A phenylalanine on a loop was the landmark of this site, an aromatic ring among mostly polar neighbours. It belonged to the target, a cupin type-2 domain-containing protein, and facing it was a helical minibinder of 91 residues. Every structure here, like every gain or loss, was a computational estimate rather than a measurement.

The target sequence: MFTFNKDVTATNCEPGVTRKILCYSDDLMMCEIHFEKGSKGNFHSHKHLQITYVAKGSFEFTIGDETKIVNQGDSVYMPSGVTHGVTCLEEGILCDVFNPMREDFLK

The starting binder: INDKLRHHRERVGNLRAAMDAGEEPNDEWRDNARETLVQAIELERRIARLYAAEGTPEYARQLAEARRLIRQFKRVIRRIKRGIAEQRANQ

The predicted pose of the binder on its target:
Amino acid sequence: MFTFNKDVTATNCEPGVTRKILCYSDDLMMCEIHFEKGSKGNFHSHKHLQITYVAKGSFEFTIGDETKIVNQGDSVYMPSGVTHGVTCLEEGILCDVFNPMREDFLK
Amino acid sequence: INDKLRHHRERVGNLRAAMDAGEEPNDEWRDNARETLVQAIELERRIARLYAAEGTPEYARQLAEARRLIRQFKRVIRRIKRGIAEQRANQ
Repeated sequence: MFTFNKDVTATNCEPGVTRKILCYSDDLMMCEIHFEKGSKGNFHSHKHLQITYVAKGSFEFTIGDETKIVNQGDSVYMPSGVTHGVTCLEEGILCDVFNPMREDFLK
Repeated sequence: INDKLRHHRERVGNLRAAMDAGEEPNDEWRDNARETLVQAIELERRIARLYAAEGTPEYARQLAEARRLIRQFKRVIRRIKRGIAEQRANQ
């Protein structure tokens, strides 16, 4: 499956945060999330394993009780069920990969 | 505790500012805000237990802020729901 980013429509997740659903199968999903400075990803948890790559910008990630700043080129792992949230420090892009796919995003 | 309270406070501010600026809310805004309301209630209960056990001025301040956030998210959720309903009625 090829997915060309320019052909994907972004959806509005909350103020300053949009999501593009890229390639996926039953077992894997990749999303690209754009954040304006100061925007936030809500704290939540899900069964899906998640790896996030910082494609652009700077972010404050909280995973469980640990908070770190991550920059372009850095990555983060969220095991199943861990509570995590994010604040965008510099306008940026996160690439999220889920296992299995987030079927809830395809509704 | 303080990091989570600040995070929730800033998010409710972002939601209000966006709607004040005329941005149209949607189902995902509503669902995310509902998740935060649940989290704020859980946080309030945690702080209340700590305050009952130790009673420090810091826990009292945190408890008051958690209760304010619960009220703010309830109001924002109602506002989001009204905005969605008006949008659909106009289609």

The binder's first two helices lay across two stretches of the target, Asn12 to Pro15 and Gly38 to that phenylalanine, Phe43. Each variant was built on the current lead, the best design up to that point, and compared with it. Mutations were carried forward only when their variant took the lead.

## Position 10

The first variant changed binder glutamate 10 to tryptophan, and it ranked worse. Glu10 had rested against target Lys40 and formed a salt bridge with it. With tryptophan, the binder could not be placed reliably, perhaps because a bulky neutral ring could not replace that charge pairing.

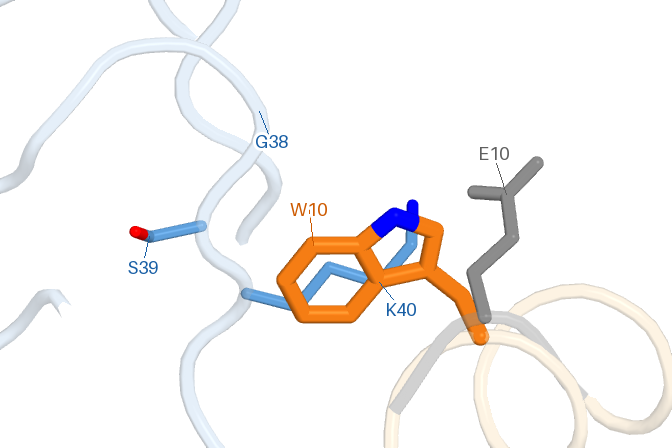
Glutamate 10 (gray) to tryptophan (orange), with target Gly38, Ser39 and Lys40 in blue. Each close-up shows one of several predicted models, with close polar atoms joined by dashes; the text follows the consensus of the predictions, so the two can differ.

## Position 75

Mutating binder arginine 75 to alanine improved predicted binding, and this variant became the current lead. Neither residue, on the third helix, kept contact with the target. Binder Arg6 no longer sat near the like charge of target Lys40, but the contacts did not show how so remote a mutation helped.

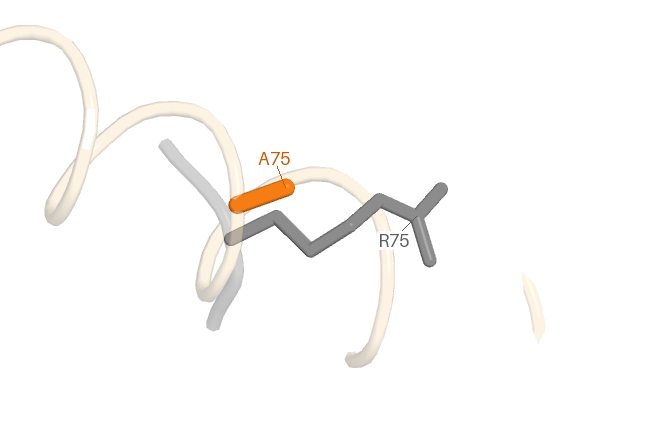
Arginine 75 to alanine, with no target residue near enough to draw.

## Position 4

With binder lysine 4 changed to isoleucine, the design ranked better and took the lead. Both side chains reached target Phe43 from the first helix, but a branched hydrocarbon probably suited the ring better than a flexible, charged chain. Binder Asn32 also came against target Asn42, and binder Glu35 gained a hydrogen bond to target His44.

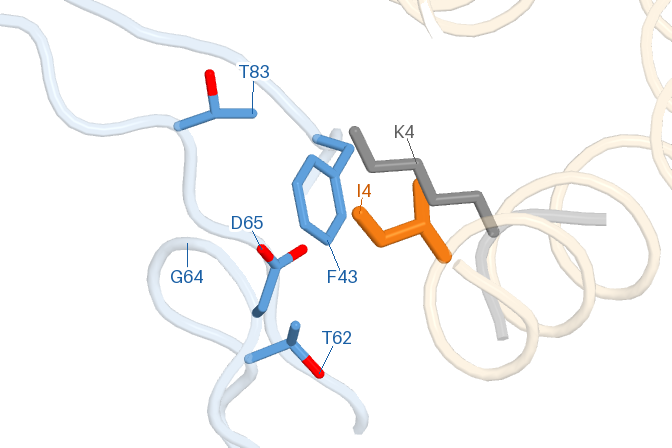
Lysine 4 to isoleucine, near target Phe43, Thr62 and Thr83.

## Position 7

Next came binder histidine 7 to glutamine, which ranked far worse. His7 had nestled among target Lys40, Asn42 and Phe43, hydrogen bonding to the backbone of Gly41 and Val86. The variant had no dependable binding arrangement. Glutamine could also offer hydrogen bonds, so the ring's shape and rigidity may have been what was missing.

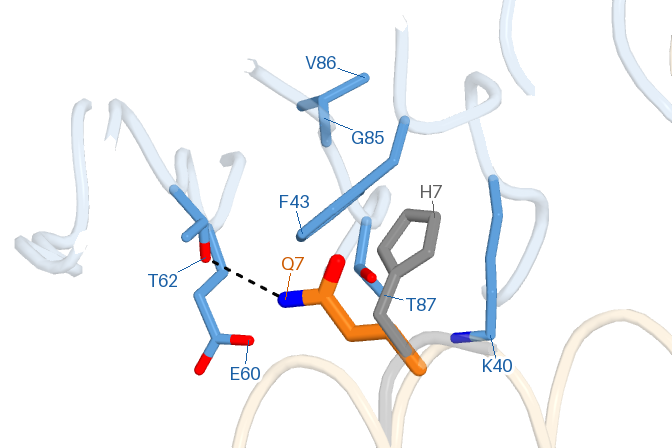
Histidine 7 to glutamine, among target Lys40, Phe43, Gly85 and Val86.

## Position 26

In the loop between the binder's first two helices, asparagine 26 to aspartate sharply reduced predicted binding. Asn26 had hydrogen bonded to both the backbone and side chain of target Asn12, and the variant's placement was uncertain. Aspartate kept the shape but added a charge and lacked the amide's hydrogen bond donor, either of which could have mattered.

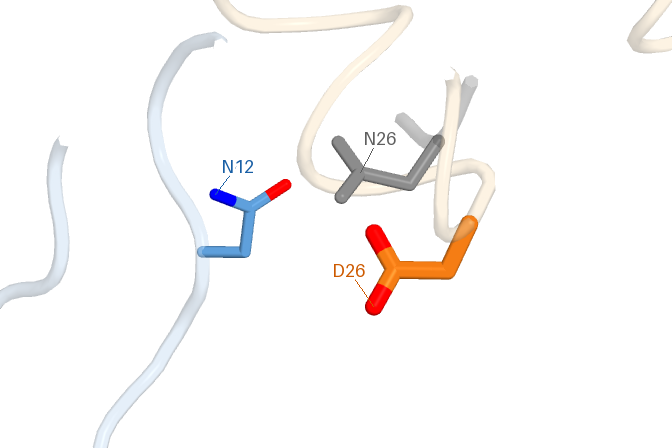
Asparagine 26 to aspartate beside target Asn12, with the variant overlaid on the earlier design's pose.

## Position 28

On the binder's second helix, glutamate 28 to arginine made the modelled interface deteriorate badly. Both residues lay against target Thr11 and Cys13, but the salt bridge to target Arg19 gave way to two neighbouring positive charges. Trading attraction for repulsion was the likely cause, although binder His7 also lost its hydrogen bond to the target's Val86 backbone.

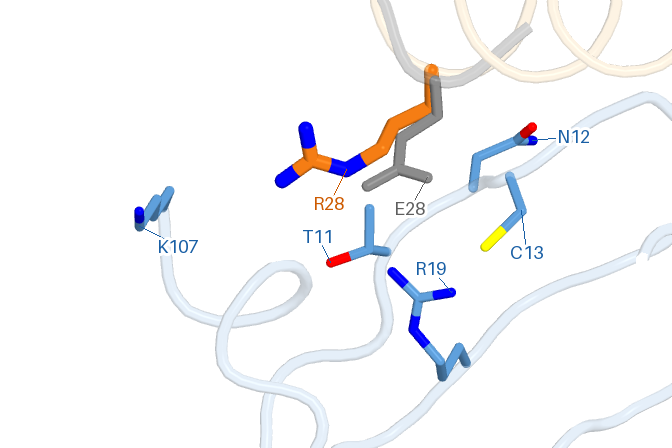
Glutamate 28 to arginine, with target Thr11, Cys13 and Arg19.

## Position 6

The variant taking binder arginine 6 to isoleucine ranked far worse. Arg6, on the first helix, had formed a salt bridge with target Glu60, whereas isoleucine found no lasting partner. The missing charge pair probably contributed, and the losses spread further, including a salt bridge between binder Arg46 and target Asp65.

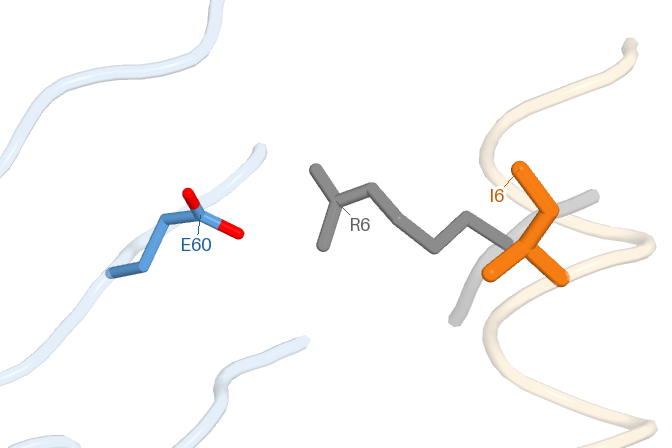
Arginine 6 to isoleucine, opposite target Glu60.

## Position 15

When binder leucine 15 was mutated to valine, predicted binding was reduced. Both residues touched target Pro15 from the first helix. The shorter valine may have covered the proline ring less well, or its branching near the backbone may have suited the helix less.

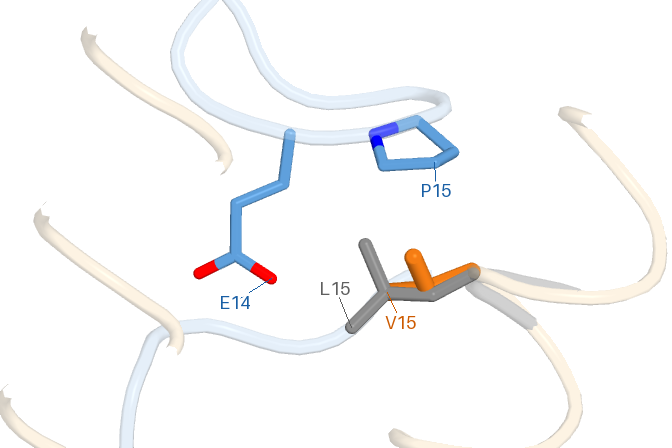
Leucine 15 to valine, next to target Glu14 and Pro15.

## Position 8

Changing binder histidine 8 to phenylalanine improved the modelled interface, and the mutation joined Ile4 and Ala75 in the current lead. Either ring met target Phe43, but the nonpolar one plausibly made the better partner. Binder Asn32 also gained contact with target Glu14 and a hydrogen bond to Asn42, while binder His7 gave up its bond to the target's Val86 backbone.

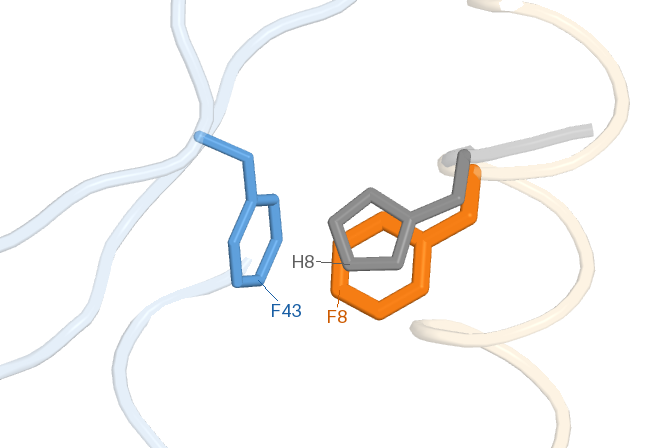
Histidine 8 to phenylalanine, with target Phe43.

## Position 31

Binder aspartate 31 to glutamate, on the second helix, ranked worse. The mutation kept the charge and lengthened the side chain by one carbon. Neither residue engaged the target consistently, so the contacts left this result unexplained.

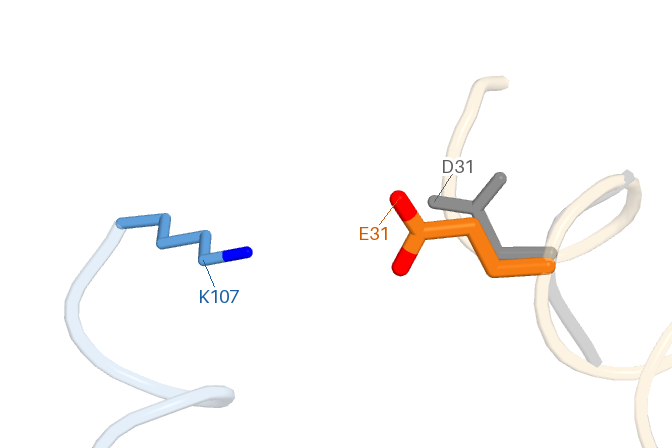
Aspartate 31 to glutamate, with target Lys107.

## Position 29

After binder tryptophan 29 was changed to valine, predicted binding was greatly reduced. From the second helix, Trp29 had covered target Glu14 and Pro15 and hydrogen bonded to Asn12. Valine offered neither the broad face nor the ring nitrogen, which may be why no convincing complex emerged.

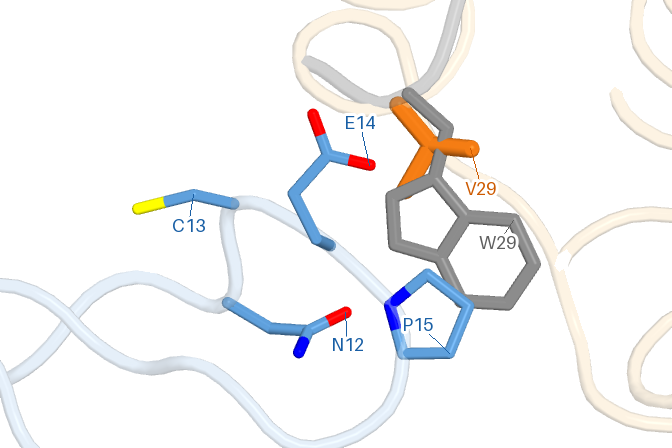
Tryptophan 29 to valine beside target Asn12 through Pro15, with the variant superimposed on the earlier design's pose.

## Positions 35 and 39

This variant paired binder glutamate 35 to serine with glutamine 39 to tyrosine, and the modelled interface deteriorated. Glu35 had hydrogen bonded to target Asn42 and His44, which the short serine only grazed. Tyr39 still met target Phe43 and Thr83, but lacked glutamine's contact with His44 and its hydrogen bond to Thr83. Either mutation on this second helix could have been responsible.

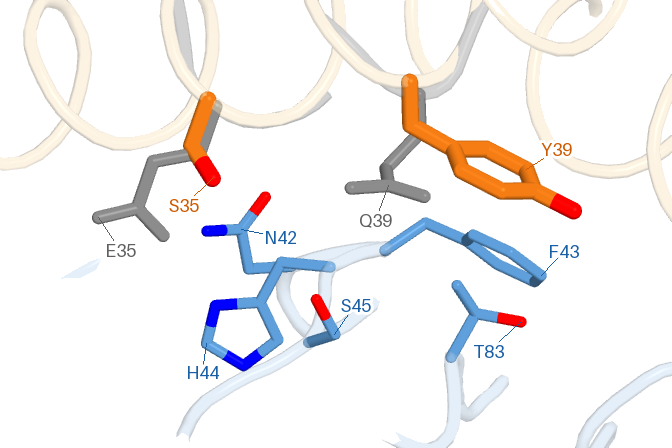
Glutamate 35 to serine and glutamine 39 to tyrosine, with target Asn42, Phe43, His44 and Thr83.

## Positions 3 and 6

Together, binder aspartate 3 to serine and arginine 6 to lysine ranked far worse. Asp3 had hydrogen bonded to target Thr67, which serine scarcely reached. Lysine kept the positive charge but not the salt bridge to target Glu60, suggesting that arginine's reach and forked tip mattered to that pairing. The two mutations' effects could not be separated.

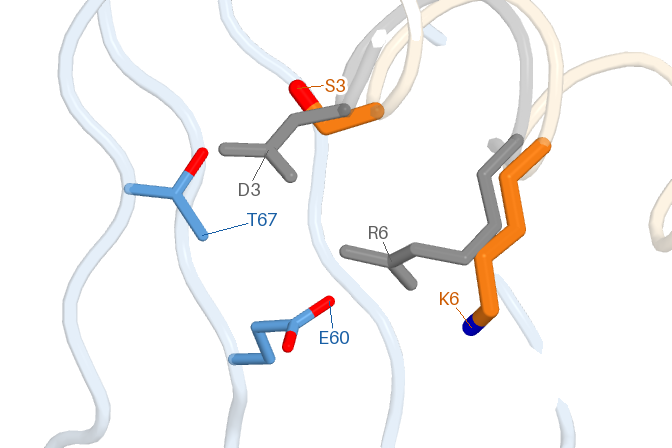
Aspartate 3 to serine and arginine 6 to lysine, with target Glu60 and Thr67.

## Position 8 again

Mutating binder phenylalanine 8 to tyrosine strongly reduced predicted binding. The ring stayed against target Phe43, but binder Gln39 lost contact with that residue, and binder Thr36 lost its hydrogen bond to the Phe43 backbone. With histidine also ranking below phenylalanine, this spot seemed to prefer a ring without polar groups.

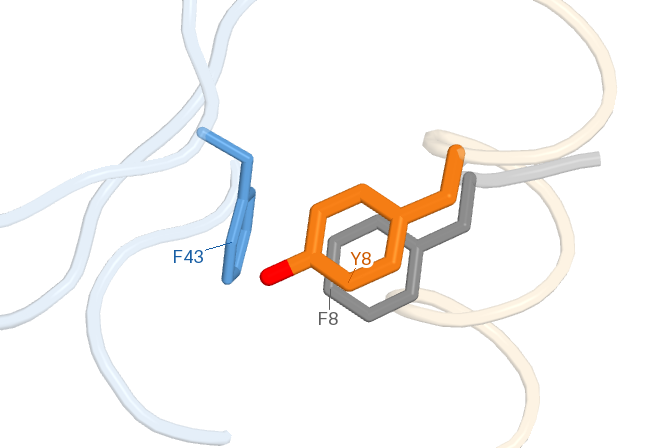
Phenylalanine 8 to tyrosine, with target Phe43.

## Position 31 again

With binder aspartate 31 changed to methionine, the design ranked far worse. Neither side chain held on to the target, though hydrogen bonds disappeared between binder Asn26 and target Asn12, and between binder Asn32 and target Glu14. Since glutamate had also fallen short, charge alone seemed unlikely to explain the preference for aspartate, and its cause remained unclear.

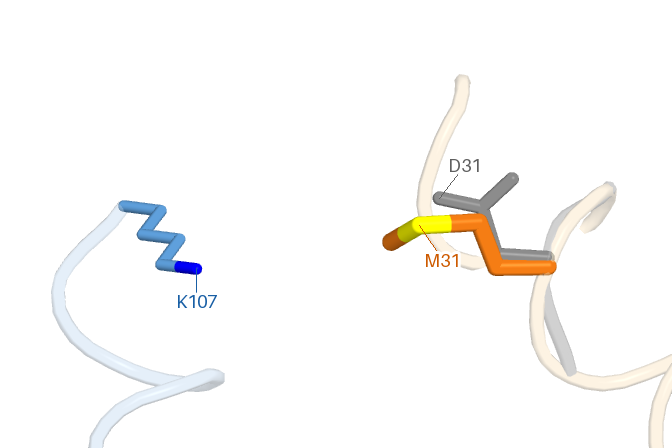
Aspartate 31 to methionine, with target Lys107.

## Position 39

Binder glutamine 39 to glycine made the modelled interface deteriorate. Removing the side chain erased its contacts with target Phe43, His44 and Thr83, including the hydrogen bond to Thr83. That loss was a plausible cause, and glycine's flexibility may also have loosened the second helix.

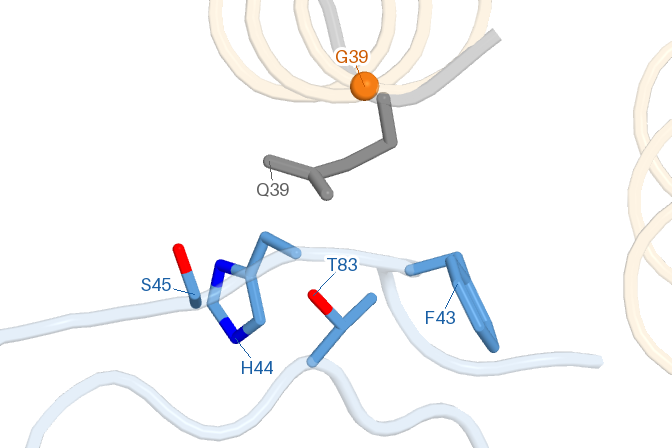
Glutamine 39 to glycine, with target Phe43, His44 and Thr83.

## Positions 11 and 59

Combining binder arginine 11 to tyrosine with tyrosine 59 to arginine improved predicted binding, and both mutations were kept. Arg11 had formed a salt bridge with target Glu14, touched Lys40 and hydrogen bonded to Asn42. Tyr11 lay against all three and hydrogen bonded to Glu14, so broader packing may have repaid the lost charge pair. Position 59, on the third helix, had no persistent target contact before or after, but neither mutation was tested alone, so neither could take the credit.

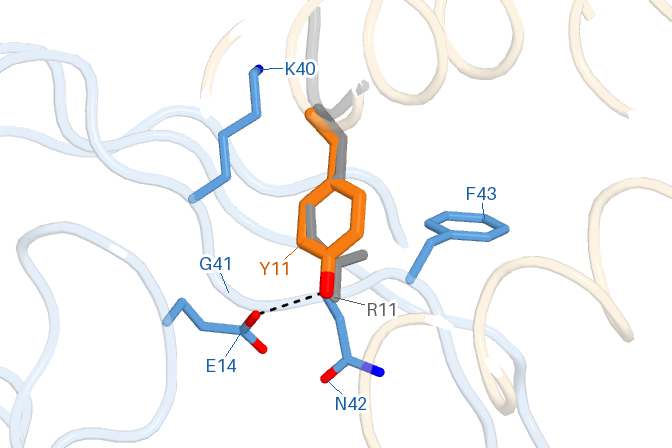
Arginine 11 to tyrosine, among target Glu14, Lys40 and Asn42.

## What the predictions favored

That variant was the best overall. It ranked far better than the start, with a confidently predicted interface, and differed from it by carrying Ile4, Phe8, Tyr11, Arg59 and Ala75.

Its sequence: INDILRHFREYVGNLRAAMDAGEEPNDEWRDNARETLVQAIELERRIARLYAAEGTPERARQLAEARRLIRQFKAVIRRIKRGIAEQRANQ

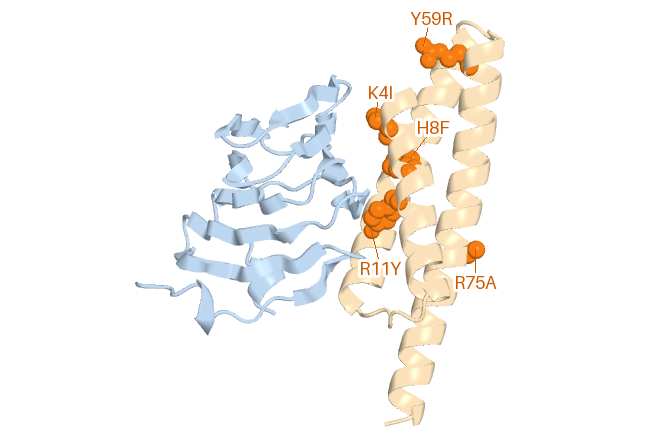
The whole final complex, with the target pale blue, the binder pale orange and side chains that differ from the start as orange spheres.

Around target Phe43, the predictions favored nonpolar side chains at binder positions 4 and 8, isoleucine and phenylalanine, with histidine retained at 7. Over target Pro15 they favored the bulk of binder Leu15 and Trp29. Tyrosine at 11, seen only alongside Arg59, spanned target Glu14, Lys40 and Asn42.

Around those patches, they favored complementary charges: binder Arg6 for target Glu60, Glu10 for Lys40, and Glu28 for Arg19. They also favored amides at binder positions 26 and 39, hydrogen bonding to target Asn12 and Thr83. Binder Asp3 and Glu35 supplied further hydrogen bonds, though each was changed only as part of a pair, and Asp31 was preferred without an evident partner.

The things to avoid, by these predictions, were removing or reversing the charges at 6, 10 and 28, shrinking the residues over Pro15, and putting a polar ring at position 8. Even close chemical relatives were risky, since asparagine 26 to aspartate and phenylalanine 8 to tyrosine each greatly reduced predicted binding.